User: Which surface of the bacterial arsenate reductase ArsC does this minibinder cover?

Target: MLVICTHNAARSQMAEALLRWMAGETFEVYSAGTEPKAVHPLTIRVLEEMGIPTEGLRSKGVDEFLGQSFDFVITVCDQAKERCPVFPGGEQIHWSFPDPSAVQGSEEEQLEFFRRVRDMIAQRLRLWLSVTLREQRRGSVP

Starting binder: SSKREMRRMFRAMQRMYRIVKRLLRRVKRLARQGRLSRRTKRRFYRILRKLLQQEGVDIPRTYRLIEEMIEILDNA

The predicted pose of the binder on its target:
Amino acid sequence: MLVICTHNAARSQMAEALLRWMAGETFEVYSAGTEPKAVHPLTIRVLEEMGIPTEGLRSKGVDEFLGQSFDFVITVCDQAKERCPVFPGGEQIHWSFPDPSAVQGSEEEQLEFFRRVRDMIAQRLRLWLSVTLREQRRGSVP
Amino acid sequence: SSKREMRRMFRAMQRMYRIVKRLLRRVKRLARQGRLSRRTKRRFYRILRKLLQQEGVDIPRTYRLIEEMIEILDNA
Repeated sequence: MLVICTHNAARSQMAEALLRWMAGETFEVYSAGTEPKAVHPLTIRVLEEMGIPTEGLRSKGVDEFLGQSFDFVITVCDQAKERCPVFPGGEQIHWSFPDPSAVQGSEEEQLEFFRRVRDMIAQRLRLWLSVTLREQRRGSVP
Repeated sequence: SSKREMRRMFRAMQRMYRIVKRLLRRVKRLARQGRLSRRTKRRFYRILRKLLQQEGVDIPRTYRLIEEMIEILDNA
């Protein structure tokens, strides 16, 4: 699975870490950005608050994955949907999550929005995985 | 990207998740009662998959897909 946003600093990193935690035995999970930047410190903090491993999270460009096929390619922001290169062989999904780093305010206010975006992503993934894993079990049994 | 827009998105997503959780509880209840065929259950989850893979949560399509799922369970 490949999760793509613009900067690979918040939303796609949250999704990578959460997916790997929930379903890493079933999926190899990666994330990338169309214009990569450093991983946001609050991204790391809100994942660690849930006890989710953050070791090895780094911002990566989509160019590292060109020519590879993925069962699922998930864009999590509108700019990434428009700029995402075509990846062969898989299902393409777009989920629009708000950008927690766009919130103007104190660090405490920003942290609250990072937590809310983390929880939105986690809830969406939990439900999607329950459906997706059920379909794979049905479709694979001869 | 404003705080108002983000709060609106949070509320819309929470409303959708509450509805989906209620429908999933109803599916489990009907299944325990032996009132769901495999075909009916497959049809329900196919629609739920469409809902969960769509772009946003505050659109007419979301409510149409929810209505289809409700109708499937009502006719079970």

Model: It covers a helical face and the neighboring strand and loop. The binder's first helix lies against the target's Pro98, Phe113 and Met120, and its second against Leu127 and Val131. All structures and binding effects here are computed predictions, not laboratory measurements.

User: What does L52F do in the binder's second helix?

Model: Predicted binding is weaker than for the parent, the best design so far. Leu52 touches the target's Leu127 and makes backbone hydrogen bonds to Trp95 and Arg124. Phenylalanine yields no reliable pose, perhaps because its ring is too bulky.

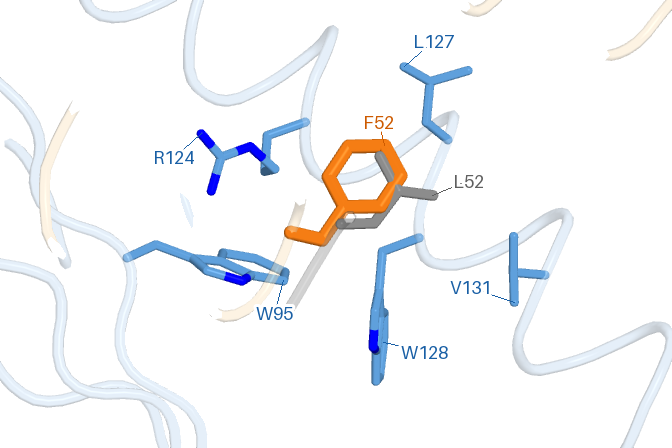
L52F beside the target's Trp95, Arg124 and Leu127, with the old side chain gray, the new one orange and target residues blue. The close-ups each come from a single predicted structure, whose polar contacts are dashed; a bond that most other predictions lack is treated as absent in the text.

User: And L48I, one turn earlier?

Model: The modelled interface improves greatly, and this design becomes the parent. Leucine touches the target's Val131, while isoleucine also reaches Leu127. Its branching may suit this hydrophobic patch, though the whole pose shifts and contacts change elsewhere.

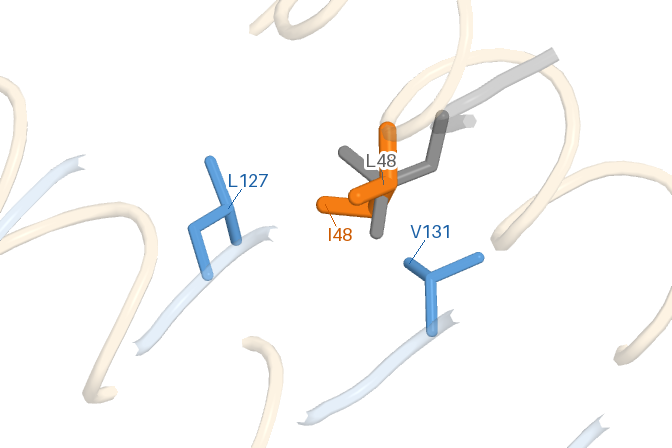
L48I with the target's Leu127 and Val131.

User: What about I48F?

Model: It is predicted to destabilize the complex severely. Phenylalanine still meets the target's Leu127 and Val131, but the binder's Leu52 loses Val131. Shape seems to matter as well as hydrophobicity.

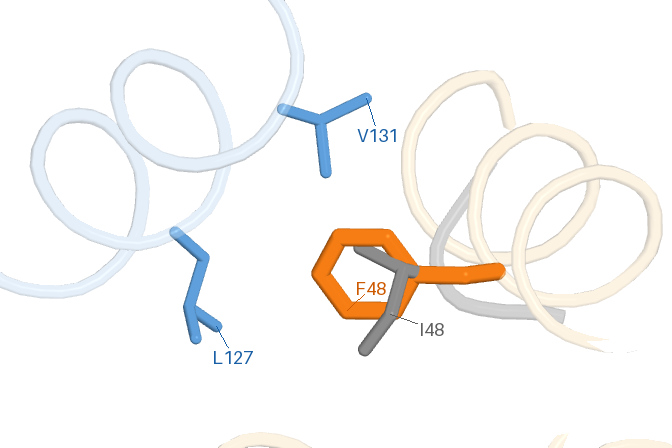
I48F with the target's Leu127 and Val131.

User: How do M9E, F10Y and L24M fare in the first helix?

Model: Predicted binding is much weaker. Phe10 nestles among the target's Pro98, Phe113, Arg116, Val117 and Met120, whereas tyrosine keeps only Arg116 and Met120. Glu9 remains peripheral, and Met24 settles against the target's Leu127. The hydroxyl may disturb a largely nonpolar site, but no substitution is isolated.

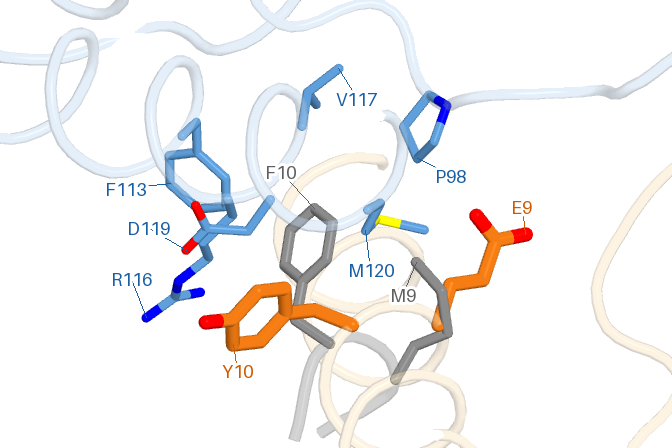
F10Y and M9E near the target's Pro98, Phe113 and Met120.

User: What happens with K3R?

Model: The modelled interface deteriorates sharply. Lys3 lies against the target's Val103 and Phe113, hydrogen-bonds to the Gln104 backbone and pairs with Glu109. Arginine preserves the charge, yet no dependable pose emerges, leaving the cause unclear.

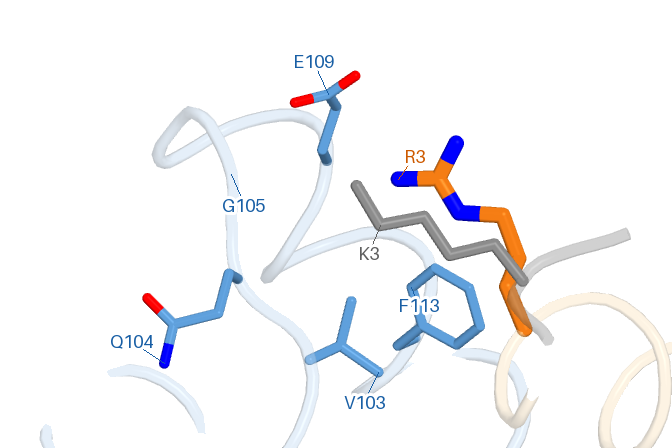
K3R near the target's Val103, Gln104, Glu109 and Phe113.

User: And R7Y?

Model: Predicted binding is far weaker. Arg7 forms salt bridges with the target's Glu109 and Glu112. Tyrosine keeps the contact with Phe113 and adds Arg116, but loses both bridges, suggesting that this acidic neighborhood prefers a positive charge.

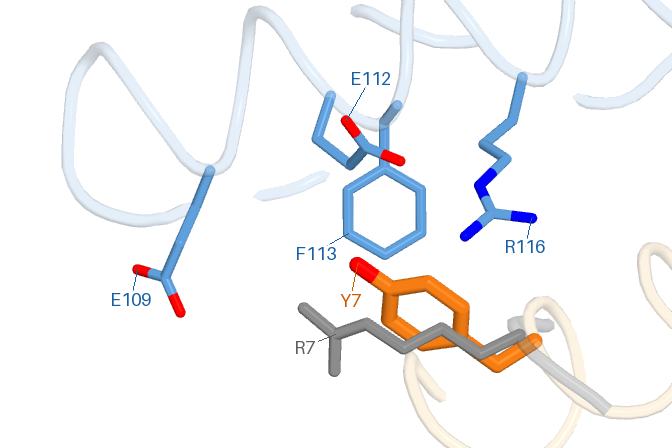
R7Y with the target's Glu109, Glu112, Phe113 and Arg116.

User: What does I70Q do in the third helix?

Model: It is predicted to destabilize the complex. Neither side chain contacts the target steadily, but the binder's Gln54 and Glu55 lose backbone hydrogen bonds to it. The effect may be indirect, through the binder's own packing.

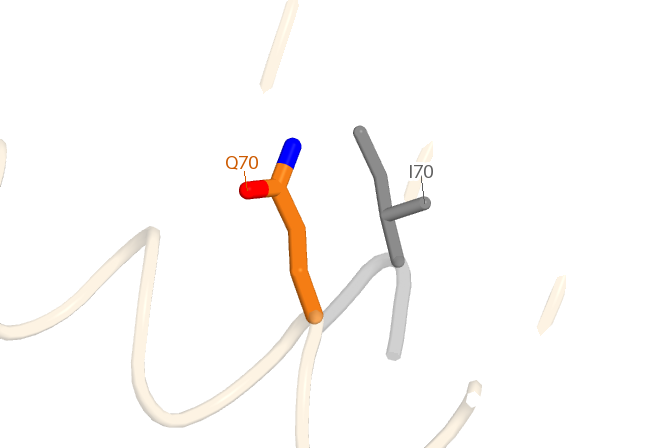
I70Q, with no target residue close enough to draw.

User: How about K41W in the second helix?

Model: The modelled interface deteriorates badly. Lys41 sits by the target's similarly charged Arg134, and tryptophan touches Val131, Arg134 and Glu135. However, the pose shifts and the binder's Arg7 and Arg49 each lose a salt bridge, possibly the price of accommodating the ring.

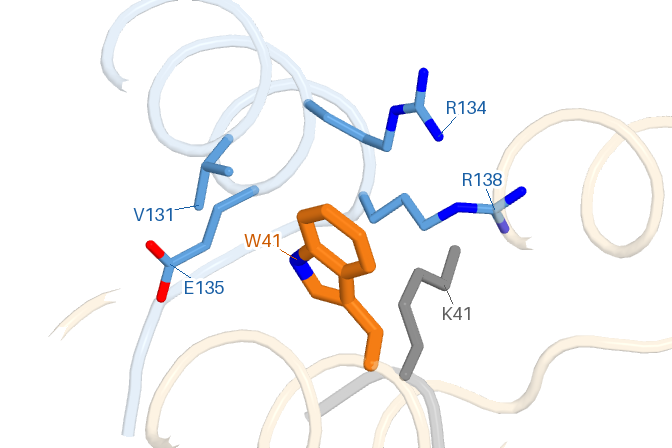
K41W near the target's Val131, Arg134 and Glu135, with the old binder laid onto the new pose.

User: And the charge reversal R49E?

Model: Predicted binding becomes much weaker. Arg49 rests on the target's Val131 and pairs with Glu135. Glutamate only grazes Val131, loses the salt bridge and is probably repelled by the nearby acids.

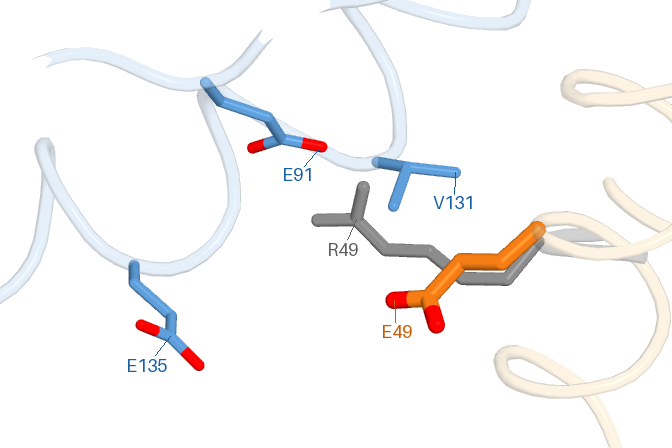
R49E with the target's Glu91, Val131 and Glu135.

User: What comes of F10L, Q54S and E71K?

Model: Predicted binding is about unchanged, so the parent stays. Leu10 retains the target's Pro98, Phe113 and Arg116 but loses Val117 and Met120. Ser54 drops a backbone hydrogen bond to the target's Arg124, and position 71 stays out of contact. New packing by the binder's Met6 and Met13 may compensate.

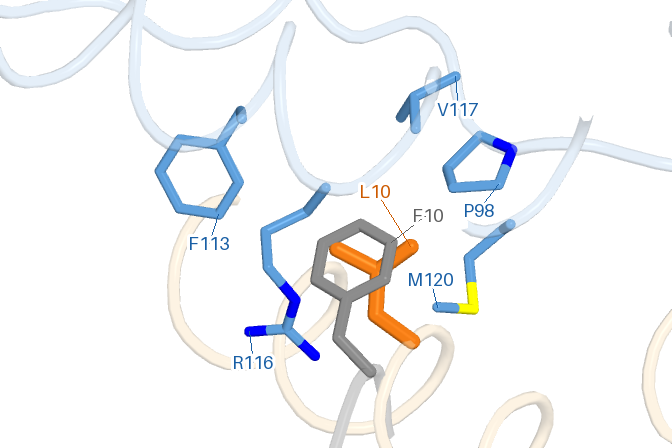
F10L among the target's Pro98, Phe113, Arg116, Val117 and Met120.

User: And M9Q, Q53E and M69L together?

Model: They are predicted to stabilize the complex, and all three carry forward. Gln9 settles on the target's Pro98, which methionine only brushes. Unlike the parent's glutamine, Glu53 engages the target, touching Ile93 and accepting a hydrogen bond from Trp128 despite nearby Glu91. Position 69 makes no steady contact. The binder's Met13 also gains packing, so credit cannot be assigned.

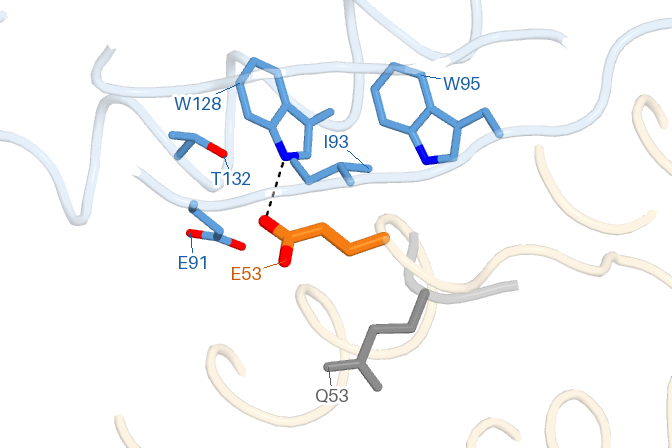
Q53E with the target's Glu91, Ile93 and Trp128.

User: What about I59S, in the loop after the second helix?

Model: Predicted binding is stronger, making this the new parent. Neither residue touches the target steadily, so the contacts offer no explanation.

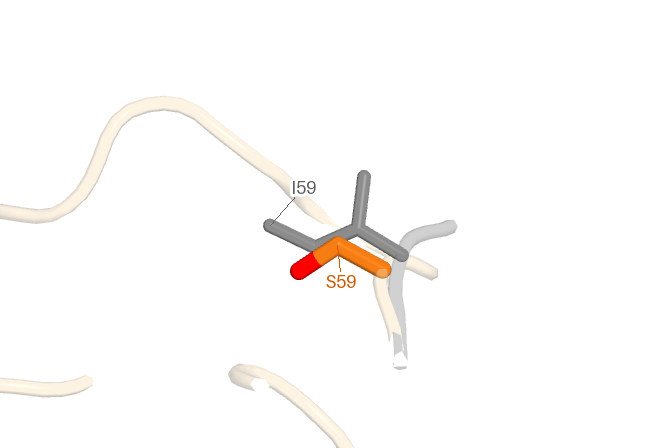
I59S, with no target residue within drawing range.

User: How does Q9L fare?

Model: The modelled interface deteriorates. Leucine loses glutamine's contact with the target's Pro98, and the binder's Lys21 loses a hydrogen bond to Gln123. Extra hydrophobicity alone seems not to help at this edge.

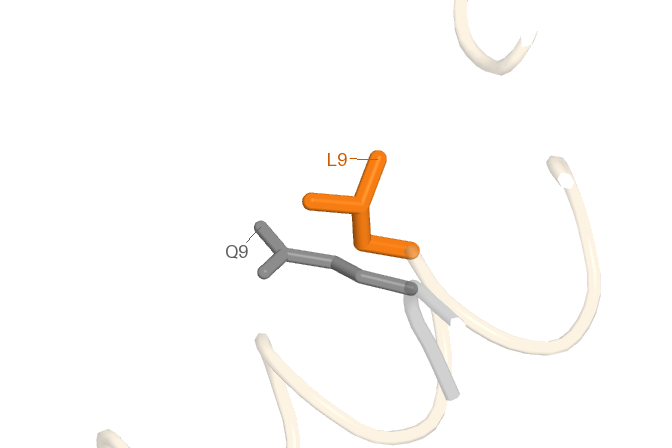
Q9L, with the old binder laid onto the new pose and no target residue near enough to draw.

User: And M13T, L24M and K41M?

Model: The combination is predicted to destabilize the complex strongly. Met13 spans the target's Phe97, Pro98 and Met120, while the shorter threonine reaches only Met120. Met24 touches the target's Val131, and Met41 removes a positive charge near Arg134 and Arg138. Lost packing at position 13 is a plausible but unproven cause.

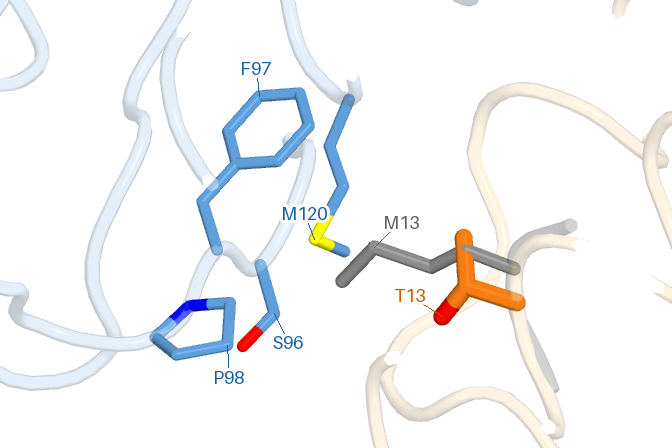
M13T near the target's Phe97, Pro98 and Met120.

User: What about M13Q, Q14L and L52I?

Model: Predicted binding is far weaker. Polar Gln13 merely skims the target where methionine packs, and Leu14 cannot make glutamine's hydrogen bond to the target's Gln123. Ile52 keeps leucine's contacts, which points tentatively to the other two substitutions.

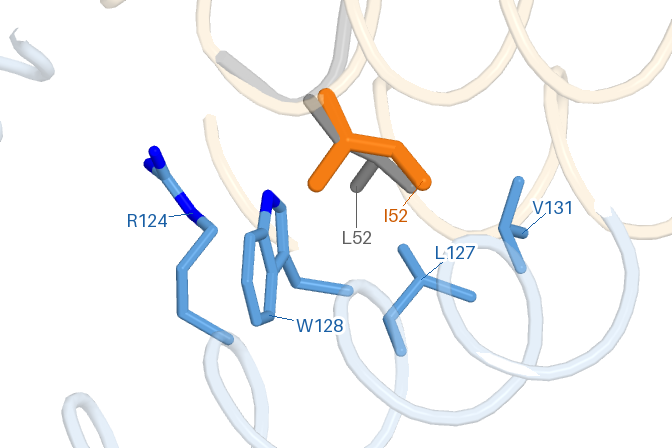
L52I with the target's Arg124, Leu127, Trp128 and Val131.

User: How do K3R, Q9V and K21R combine?

Model: The modelled interface deteriorates. This time Arg3 reproduces lysine's contacts, and Val9 still touches the target's Pro98. Arg21 keeps the hydrogen bond to the target's Gln123 but leaves Leu127. The earlier K3R result makes it a suspect, though its contacts show no reason.

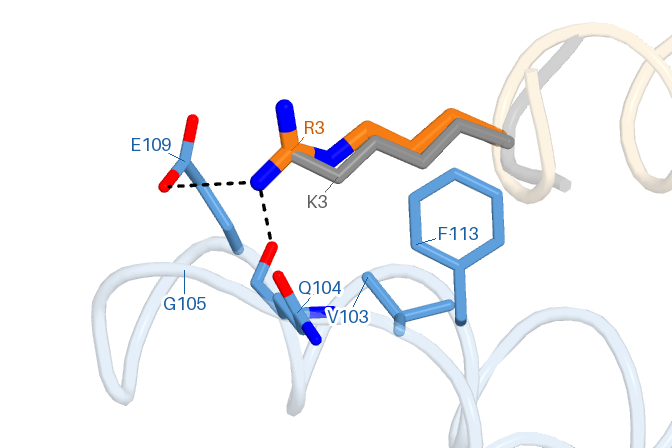
K3R beside the target's Val103, Gln104, Glu109 and Phe113.

User: And I48K?

Model: It is predicted to destabilize the complex greatly. Isoleucine rests on the target's Val131, while lysine gives no trustworthy pose. Burying a charge against that hydrophobic patch is probably costly.

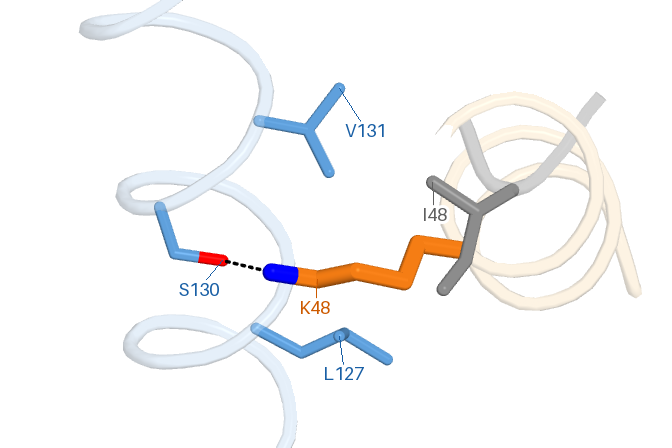
I48K near the target's Leu127, Ser130 and Val131.

User: What does R7K do?

Model: Predicted binding hardly changes, and the parent is kept. Both residues lie against the target's Phe113, with no steady salt bridge in this background. Given the tyrosine result, a flexible, positive side chain may be what matters.

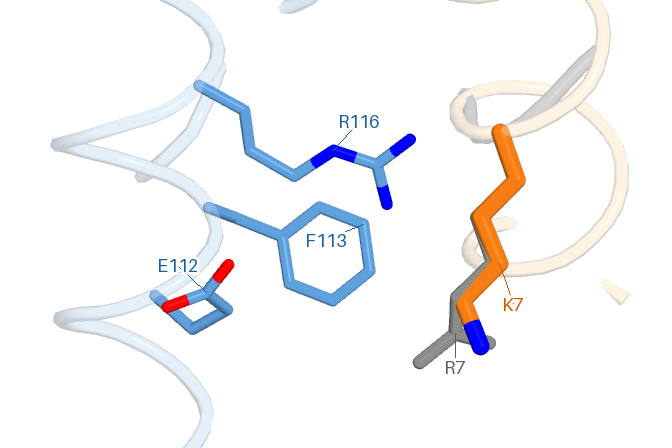
R7K with the target's Glu112, Phe113 and Arg116.

User: Which design is best overall?

Model: The one carrying M9Q, L48I, Q53E, I59S and M69L. Its predicted binding is far stronger than the starting binder's, and its interface is modelled with confidence.

Final binder: SSKREMRRQFRAMQRMYRIVKRLLRRVKRLARQGRLSRRTKRRFYRIIRKLLEQEGVDSPRTYRLIEELIEILDNA

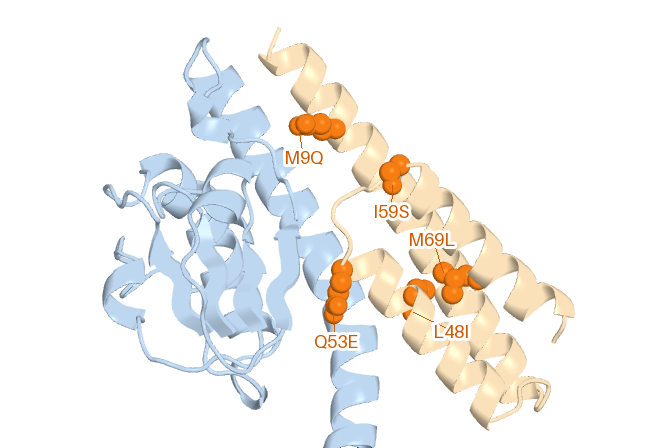
The whole final complex, with the target pale blue, the binder pale orange and side chains that differ from the start as orange spheres.

User: What does this target want from a binder?

Model: The predictions favor well-fitted hydrophobic side chains on two patches. The binder's Phe10 and Met13, supported by Met6, cover the target's Pro98, Phe113 and Met120 region, and leucine at position 10 is tolerated in one combination. The binder's Ile48 and Leu52 cover the Leu127 and Val131 patch, with position 48 giving the clearest gain.

Around these, they favor Lys3 and a positive residue at position 7 near the target's Glu109 and Glu112, and Arg49 opposite Glu135. Less certainly, they favor Gln9 on the target's Pro98, Gln14 and Lys21 bonding to Gln123, and Glu53 bonding to Trp128.

They disfavor aromatic rings at binder positions 7, 41, 48 and 52, arginine at 3, lysine at 48, glutamate at 49 and probably polar residues at 13. Even away from the interface, they favor keeping Ser59 and Ile70.